The target is a bacterial DUF4440 domain-containing protein, possibly a single domain of it.

Target sequence: MVLPPELARVLTDYEAYWKAGDAAALARLFTDDGFVLPPGQPLVRGRAAIQKLYTGPGSPLSLRAFAYAMHGKVGYIIGGFSPERGTPDEGKFTLTLRKDKHGRWLIVSDMDNFNRRRP

Starting nanobody (VHH), numbered sequentially along the chain: QVQLQESGGGLVQAGGSLRLSCAASGRISDDLRVAWFRQTPGKEREFVAAIFWSDGYTLYADSVKGRLTISRGNAKNTVSLQMNVLKPDDTAVYYCAAGLRMTRSKYDYWGQGTQVTVSS

This is the structural model for those sequences.
């Protein structure tokens, strides 16, 4: 799957900031009132809370796109995540996206869960 | 909150075996994922294998499938990496890492590493 450059940037930047442990940069990929919907936990809302959620050392991450769409200023990406390219996906995600007034695509919501069975 | 300590590294001839161990202490929860990564000088850390603490679900990099096995260890709060048919390319510092399942592939806790050297 090949994403349009403006959507591919979202995943590329996410991977880079995740690897760097740059929680502030990760949070700025979201809209001001964006959401992270983690598995088995209450939602996390807003850039400050998202930055707090992602605080910690950087980690390897690979994101793969399976599907996308864009219509006007709204879009989505469906994909999988793994610790490294060439490794089976550890889980999957959906991003809801919105284009801002400067033409940048930002994450409105980021929901994911792991592929493994519940314990 | 979680401390990790690797052991079992050393020098081994190609074709040989080693068993690495990772002892976890501190606040151990059912949500914990434990993984092994490895790193050679001048390269990024490479994923090797992961195991989910609560149910034993495992994940392997393609490069190590069939040769390396991650499992819960016999000792309390340990994870093992059995390494068979070792090759010079397996030479690296091996790190144990752990993270909570609520954040993708994020690993918040890291050990100090143990050197594995495979001679030809």
């Amino acid at each position: 799957m090949v994403l349009p450059p403006e959507l591919a940037r979202v995943l590329t930047d996410y991977e880079a900031y995740w690897k760097a442990g740059d929680a502030a940069a990760l949070a700025r990929l979201f809209t001001d009132d964006g959401f992270v919907l983690p598995p088995g936990q209450p939602l996390v809302r807003g850039r400050a809370a998202i930055q707090k959620l992602y605080t910690g050392p950087g980690s390897p991450l690979s994101l793969r796109a399976f599907a996308y769409a864009m219509h006007g200023k709204v879009g989505y990406i469906i994909g999988g995540f793994s610790p490294e390219r060439g490794t089976p996906d550890e889980g999957k995600f959906t991003l809801t996206l919105r284009k801002d007034k400067h033409g940048r695509w930002l994450i409105v919501s980021d929901m994911d869960n792991f592929n493994r069975r519940r314990p | 909150q979680v401390q990790l300590q690797e052991s079992g590294g050393g020098l081994v001839q190609a074709g040989g075996s080693l068993r690495l161990s990772c002892a976890a202490s501190g606040r151990i929860s059912d949500d914990l994922r434990v993984a092994w990564f490895r790193q050679t000088p001048g390269k990024e850390r490479e994923f090797v294998a992961a195991i989910f603490w609560s149910d034993g679900y495992t994940l392997y990099a393609d490069s190590v499938k069939g040769r390396l096995t991650i499992s819960r260890g016999n000792a309390k709060n340990t994870v093992s990496l059995q390494m068979n048919v070792l090759k010079p390319d397996d030479t690296a510092v091996y790190y144990c890492a752990a993270g909570l399942r609520m954040t993708r592939s994020k690993y918040d806790y890291w050990g100090q590493g143990t050197q594995v050297t495979v001679s030809s």

All structures here are computed, and every reported effect on binding comes from calculation rather than experiment.

## Mutant 1: S105I/D108I

The S105I/D108I mutant's predicted affinity is far lower than that of the starting design, the first incumbent. In CDR3, S105 donates a hydrogen bond to target E90; isoleucine lies against E90 and F114 but cannot bond. Binder position 108 loses its faint contact with target T55–P57, and binder K106 leaves target Y54. Burying a carboxylate without its partner may be costly, though neither substitution is tested alone.

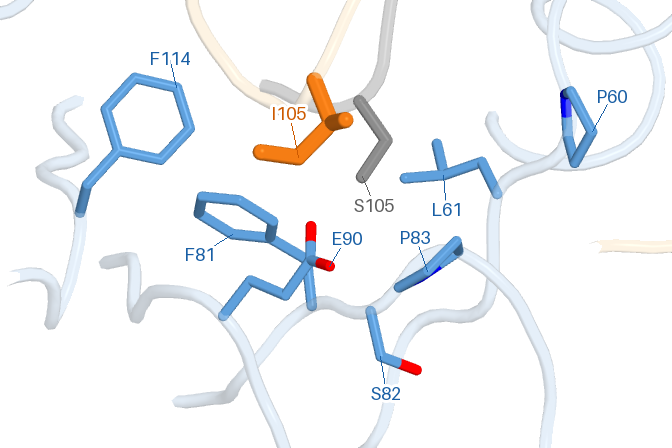
S105I near target E90, F81 and F114, with the old side chain gray, the new one orange and target residues blue. Only one of the repeated predictions is pictured each time, with dashes for its possible hydrogen bonds; only those that persist from model to model count as bonds in the text.

## Mutant 2: M102S

Against this target, M102S is predicted to be about neutral. The CDR3 methionine only grazes target P39, Q41 and F114, and serine stays loosely near the same patch. The long hydrophobic side chain appears to contribute little. The incumbent stays.

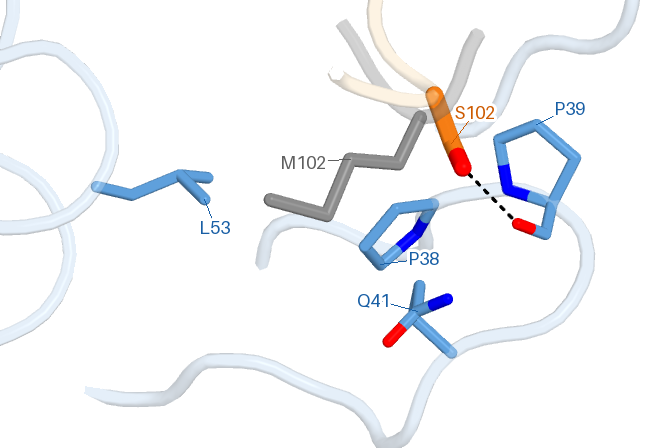
M102S beside target P38, P39 and Q41.

## Mutant 3: S54G/R104P/Y107F

S54G/R104P/Y107F gives a large predicted loss of affinity. In the incumbent, CDR3 residue R104 lies among target Y14, W18, F81 and F93 and forms salt bridges with target D110 and D112. Binder Y107 has a backbone hydrogen bond to target S59, while S54 in CDR2 is marginal. The mutant cannot be placed reliably, so its contacts are unknown. Removing the arginine's charge is a plausible cause.

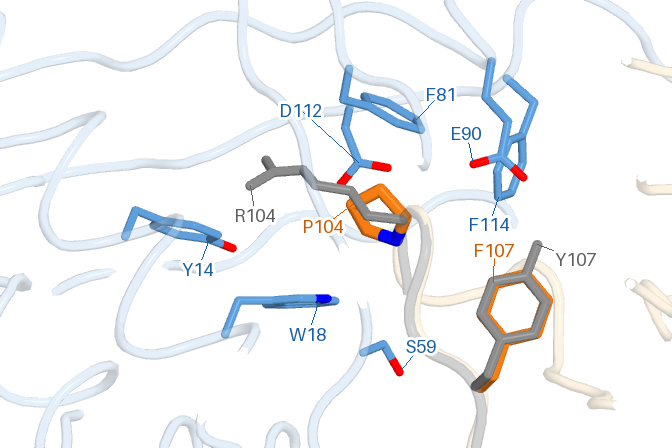
R104P and Y107F with target Y14, W18, S59 and D112.

## Mutant 4: L32F/R101Y

The computed effect of L32F/R101Y on binding is an improvement. In CDR3, R101 has no stable partner, whereas tyrosine rests against target F114 and R118. An aromatic ring plausibly suits this phenylalanine and its arginine-rich surroundings better than another positive charge. Binder position 32, in CDR1, stays off the target, although an indirect contribution is possible. Both substitutions carry forward.

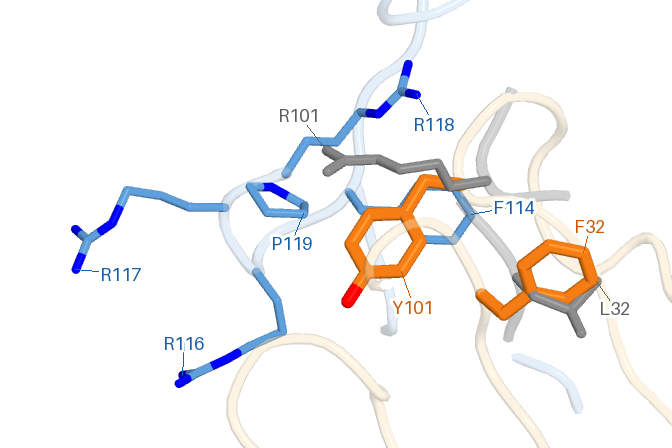
R101Y and L32F with target F114 and R116–P119.

## Mutant 5: R104P

Following R104P alone, the nanobody is predicted to bind far more weakly. Proline touches target P39, F81 and F114, but gives up the salt bridges to D110 and D112 and the reach to Y14, W18, L61 and F93. This pocket seems to need a long, positively charged side chain, and nothing here replaces the arginine. The incumbent stays.

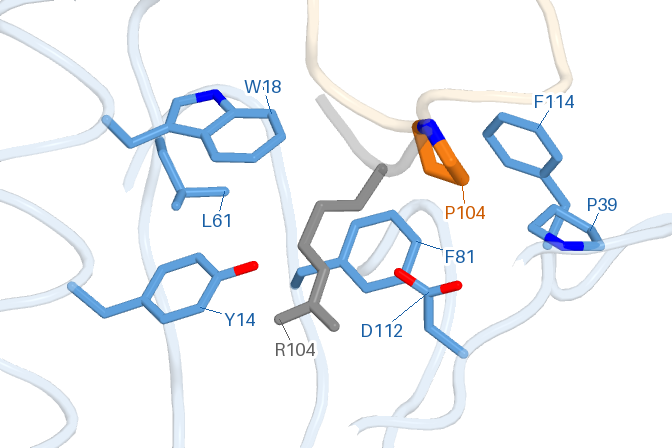
R104P among target Y14, W18, F81 and D112.

## Mutant 6: S29N/F52H/M102S

The modelled affinity of S29N/F52H/M102S is higher than the incumbent's. In CDR2, histidine 52 gives up the phenylalanine's contact with target F114, keeps those with E90 and R116, and adds a hydrogen bond to E90. Binder position 29 remains out of contact, and position 102 loosens against target Q41. Since M102S was neutral earlier, a polar ring beside the glutamate is the likeliest explanation, though it is not isolated. All three substitutions carry forward.

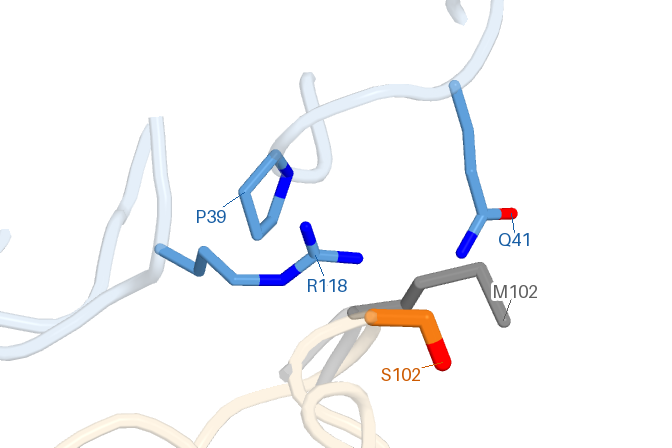
M102S with target P39, Q41 and R118.

## Mutant 7: Y101D/K106Y

Y101D/K106Y is strongly unfavorable in the prediction. Aspartate at binder position 101 abandons target F114 and only brushes Q41. Binder K106 lies along target W18 and Y54 and hydrogen-bonds to the Y54 backbone; tyrosine keeps only W18. Both CDR3 substitutions remove contacts, so either or both could be responsible.

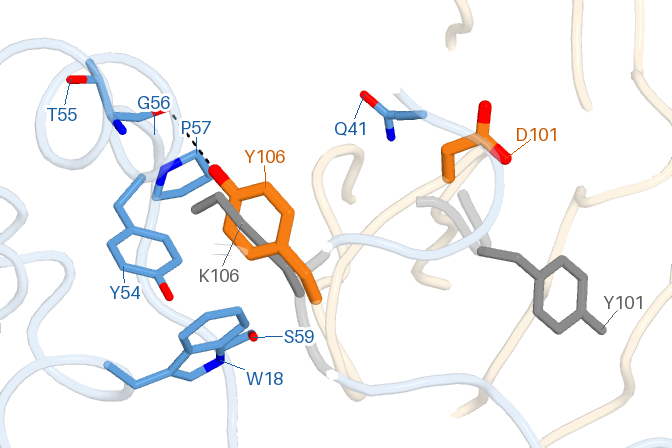
K106Y and Y101D with target W18, Q41 and Y54.

## Mutant 8: R33F/R104S/S105Q

For R33F/R104S/S105Q, the predicted result is a large loss of affinity. The substitutions remove the salt bridge from CDR1 residue R33 to target E90 and that from binder R104 to target D110, and lengthen binder S105, another E90 partner. No dependable complex emerges. Stripping positive charge from opposite these acidic residues is a reasonable, unproven explanation.

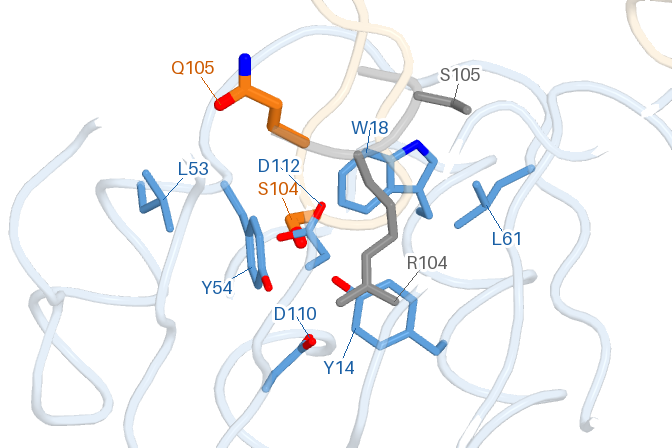
R104S and S105Q, laid onto the earlier design's pose, with target W18, D110 and D112.

## Mutant 9: S105Y/K106R/D108H

Judged against the incumbent, S105Y/K106R/D108H sharply reduces predicted binding. Tyrosine at binder position 105 meets target W18, L61 and F81, but forfeits serine's hydrogen bonds to S59 and E90. It may crowd binder R104, which uses the same residues and now loses target F93. Binder R106 keeps lysine-like contacts with target W18 and the Y54 backbone, and H108 stays peripheral. Suspicion falls mainly on the tyrosine, without a direct test.

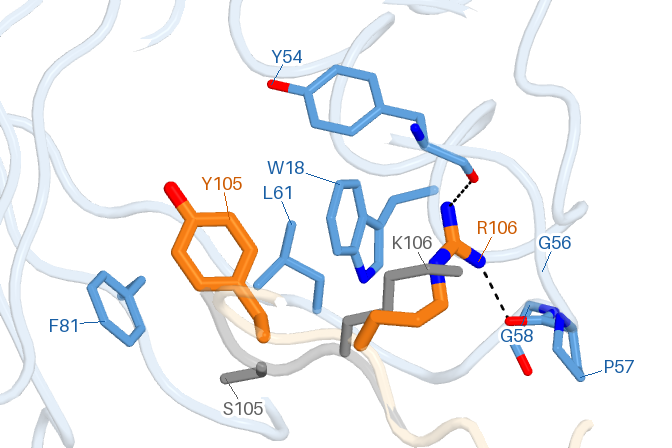
S105Y and K106R with target W18, Y54, L61 and F81.

## Mutant 10: K106W/Y107F

Following K106W/Y107F, the nanobody is expected to bind far more weakly. Binder Y107 has only slight contact in the incumbent, while K106 spans target W18 and Y54 and bonds to the backbone there. A rigid indole may be a poor substitute for that flexible, amine-tipped chain. The mutant's placement is too uncertain to check this.

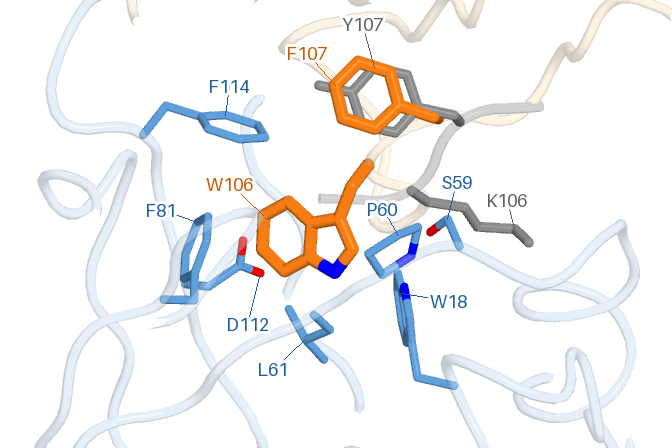
K106W and Y107F with target W18, S59 and F81.

## Mutant 11: D30F/S54T/S105D

The D30F/S54T/S105D mutant's computed affinity is lower than the incumbent's. Binder positions 30 and 54 have little contact before or after. Aspartate at binder position 105 touches target F81 and P83, but puts a negative charge near E90, where serine made a hydrogen bond. Binder R104 also loses target Y14 and F93. Charge repulsion plausibly unsettles the loop.

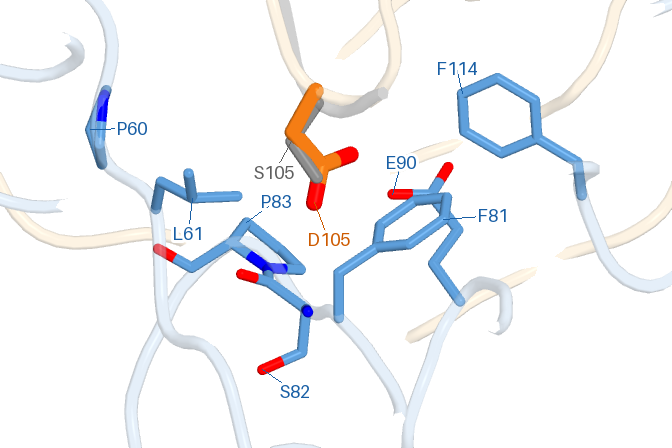
S105D beside target F81, P83 and E90.

## Mutant 12: Y101T/S102V/D108N

Y101T/S102V/D108N is predicted to be unfavorable. Binder T101 still reaches target F114, V102 settles against target P38 and Q41, and N108 remains marginal. Elsewhere, binder R104 and S105 lose their backbone hydrogen bonds to target D112 and S59, respectively. The smaller residue at 101, or two adjacent β-branched residues, may seat CDR3 less well.

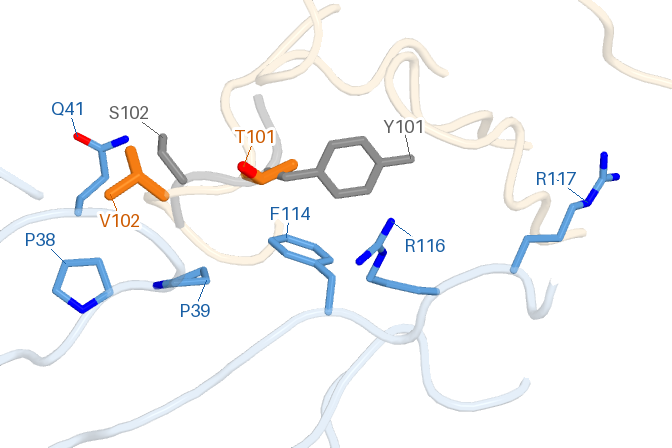
S102V and Y101T with target P38, Q41 and F114.

## Mutant 13: T103S

T103S brings a predicted gain in affinity. The CDR3 threonine skims target W18, L53, D112 and F114, while serine has no lasting contact. Binder R104 gains target V36 and P38, and framework F37 gains target S59, although the salt bridge from binder R33 to target E90 disappears. The contacts give no clear explanation; losing a methyl group may let the loop settle differently. This mutant becomes the incumbent.

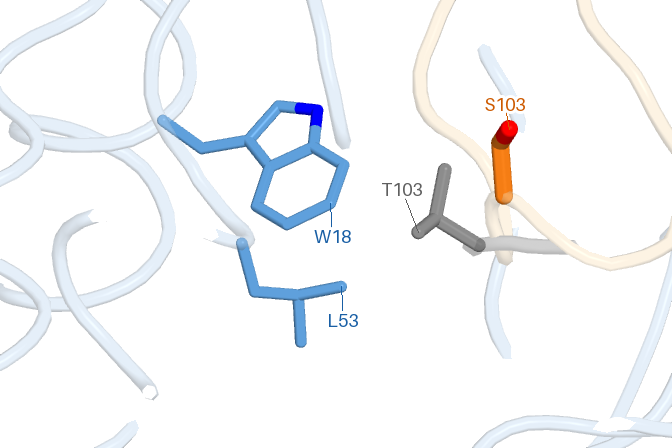
T103S near target W18 and L53.

## Mutant 14: R104P/S105K

The effect of R104P/S105K on modelled binding is roughly neutral. Binder P104 loses the salt bridges to target D110 and D112. However, binder K105 extends beyond serine's contact with target F81 to Y14, W18 and L61, and forms its own salt bridge with D112. Lysine apparently takes over the arginine's role, suggesting that the pocket accepts a cation from either position. The incumbent stays.

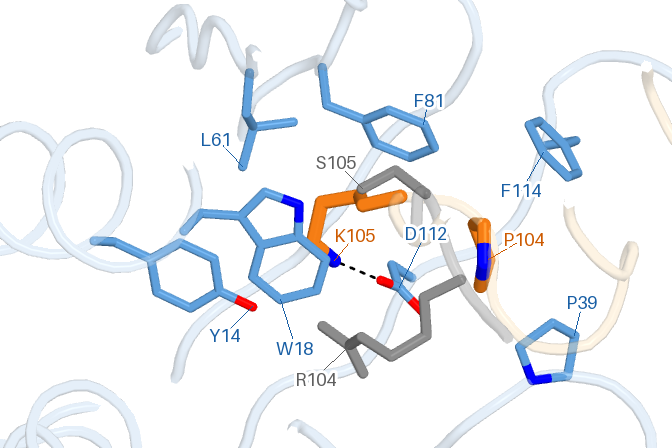
R104P and S105K among target Y14, W18, F81 and D112.

## Mutant 15: S105K

Following S105K alone, the nanobody is predicted to bind more weakly. The lysine again reaches target W18, L61 and F81 and pairs with D112, but binder R104 is still present. Two long cations probably compete for the same acidic site, which would explain why lysine is tolerated when position 104 is proline.

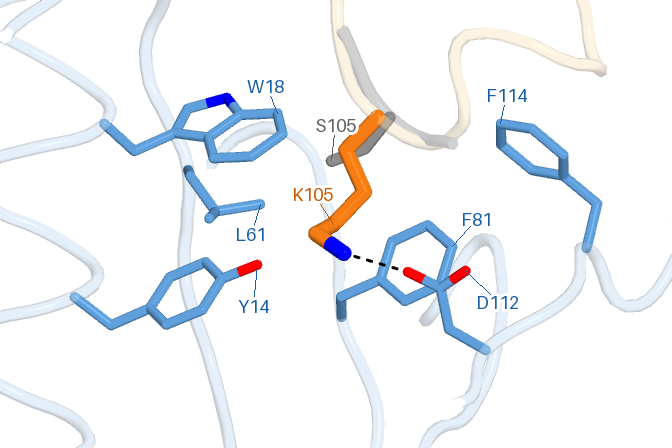
S105K among target W18, L61, F81 and D112.

## Mutant 16: Y101K

The Y101K mutant's predicted affinity is lower than the incumbent's. Lysine leaves target F114 and hydrogen-bonds to the L53 backbone as the nanobody shifts. Binder D31 loses its salt bridge to target R118, and framework E46 comes close to the like-charged target E84. This isolated substitution supports a role for the tyrosine in holding the binder's orientation.

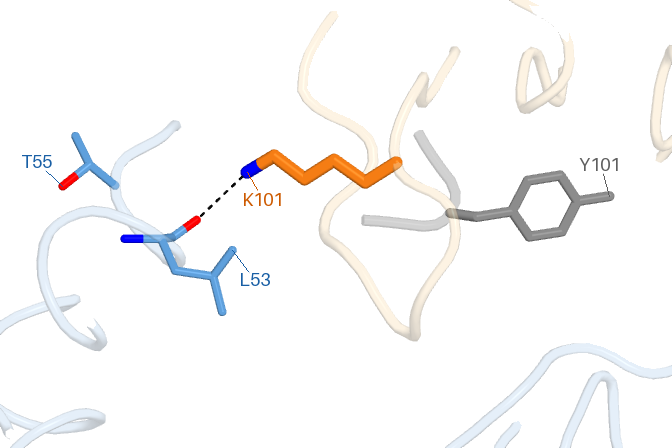
Y101K near target L53 and T55, with the old binder laid onto the new pose.

## Mutant 17: H52R/Y101L/R104P

H52R/Y101L/R104P is computed to be strongly unfavorable. Binder R52 trades histidine's hydrogen bond with target E90 for one to the N115 backbone, and binder L101 keeps contact with target F114. Binder P104 drops the salt bridges to target D110 and D112, with no lysine at 105 to compensate, and the pose shifts. The missing cation probably accounts for much of the loss, though the other substitutions may add to it.

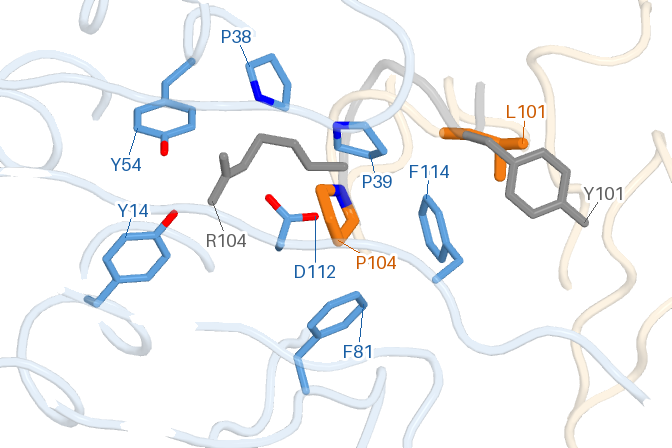
R104P and Y101L with target P38, F81, D112 and F114.

## Best design and what the predictions favor

The best design is mutant 13, which carries S29N/L32F/F52H/R101Y/M102S/T103S. It is predicted to bind far better than the start, with a confidently modelled interface.

Final sequence: QVQLQESGGGLVQAGGSLRLSCAASGRINDDFRVAWFRQTPGKEREFVAAIHWSDGYTLYADSVKGRLTISRGNAKNTVSLQMNVLKPDDTAVYYCAAGLYSSRSKYDYWGQGTQVTVSS

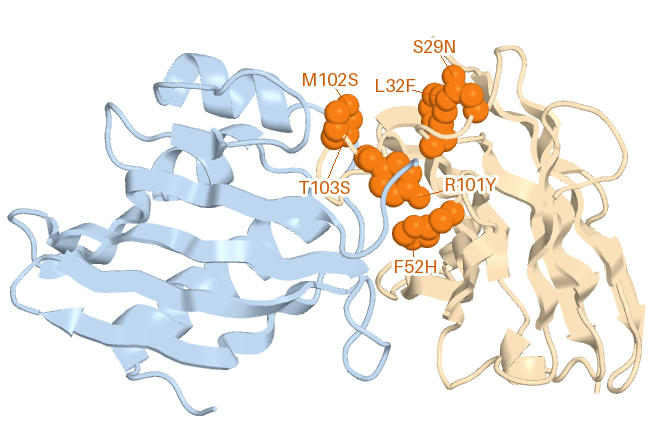
The whole final complex, target pale blue and binder pale orange, with side chains that differ from the start as orange spheres.

Above all, the predictions favor one long cation from CDR3 at target D110 and D112. Binder R104 supplies it, with a small serine beside it at 105; P104/K105 does about as well. Around this anchor, they favor tyrosine at binder position 101 against target F114, lysine at 106 along target W18 and Y54, and histidine at 52 bonding to target E90. The support for the last two comes only from combined substitutions. Serine is preferred to threonine at binder position 103 and is sufficient at 102.

The remaining contacts are retained but not tested individually. Binder D31 and D55 pair with target R118 and R116, and framework E44 with target K19. Framework F37, F47 and W110 cover the target loops around P57–P60 and P83–E84.

The predictions argue against removing the pocket's cation or adding a second one, and against replacing Y101 with a charged residue. Mutants with a smaller neutral residue at binder position 101, a bulky hydrophobic or acidic residue at 105, or an aromatic at 106 also fare worse, though always alongside other substitutions.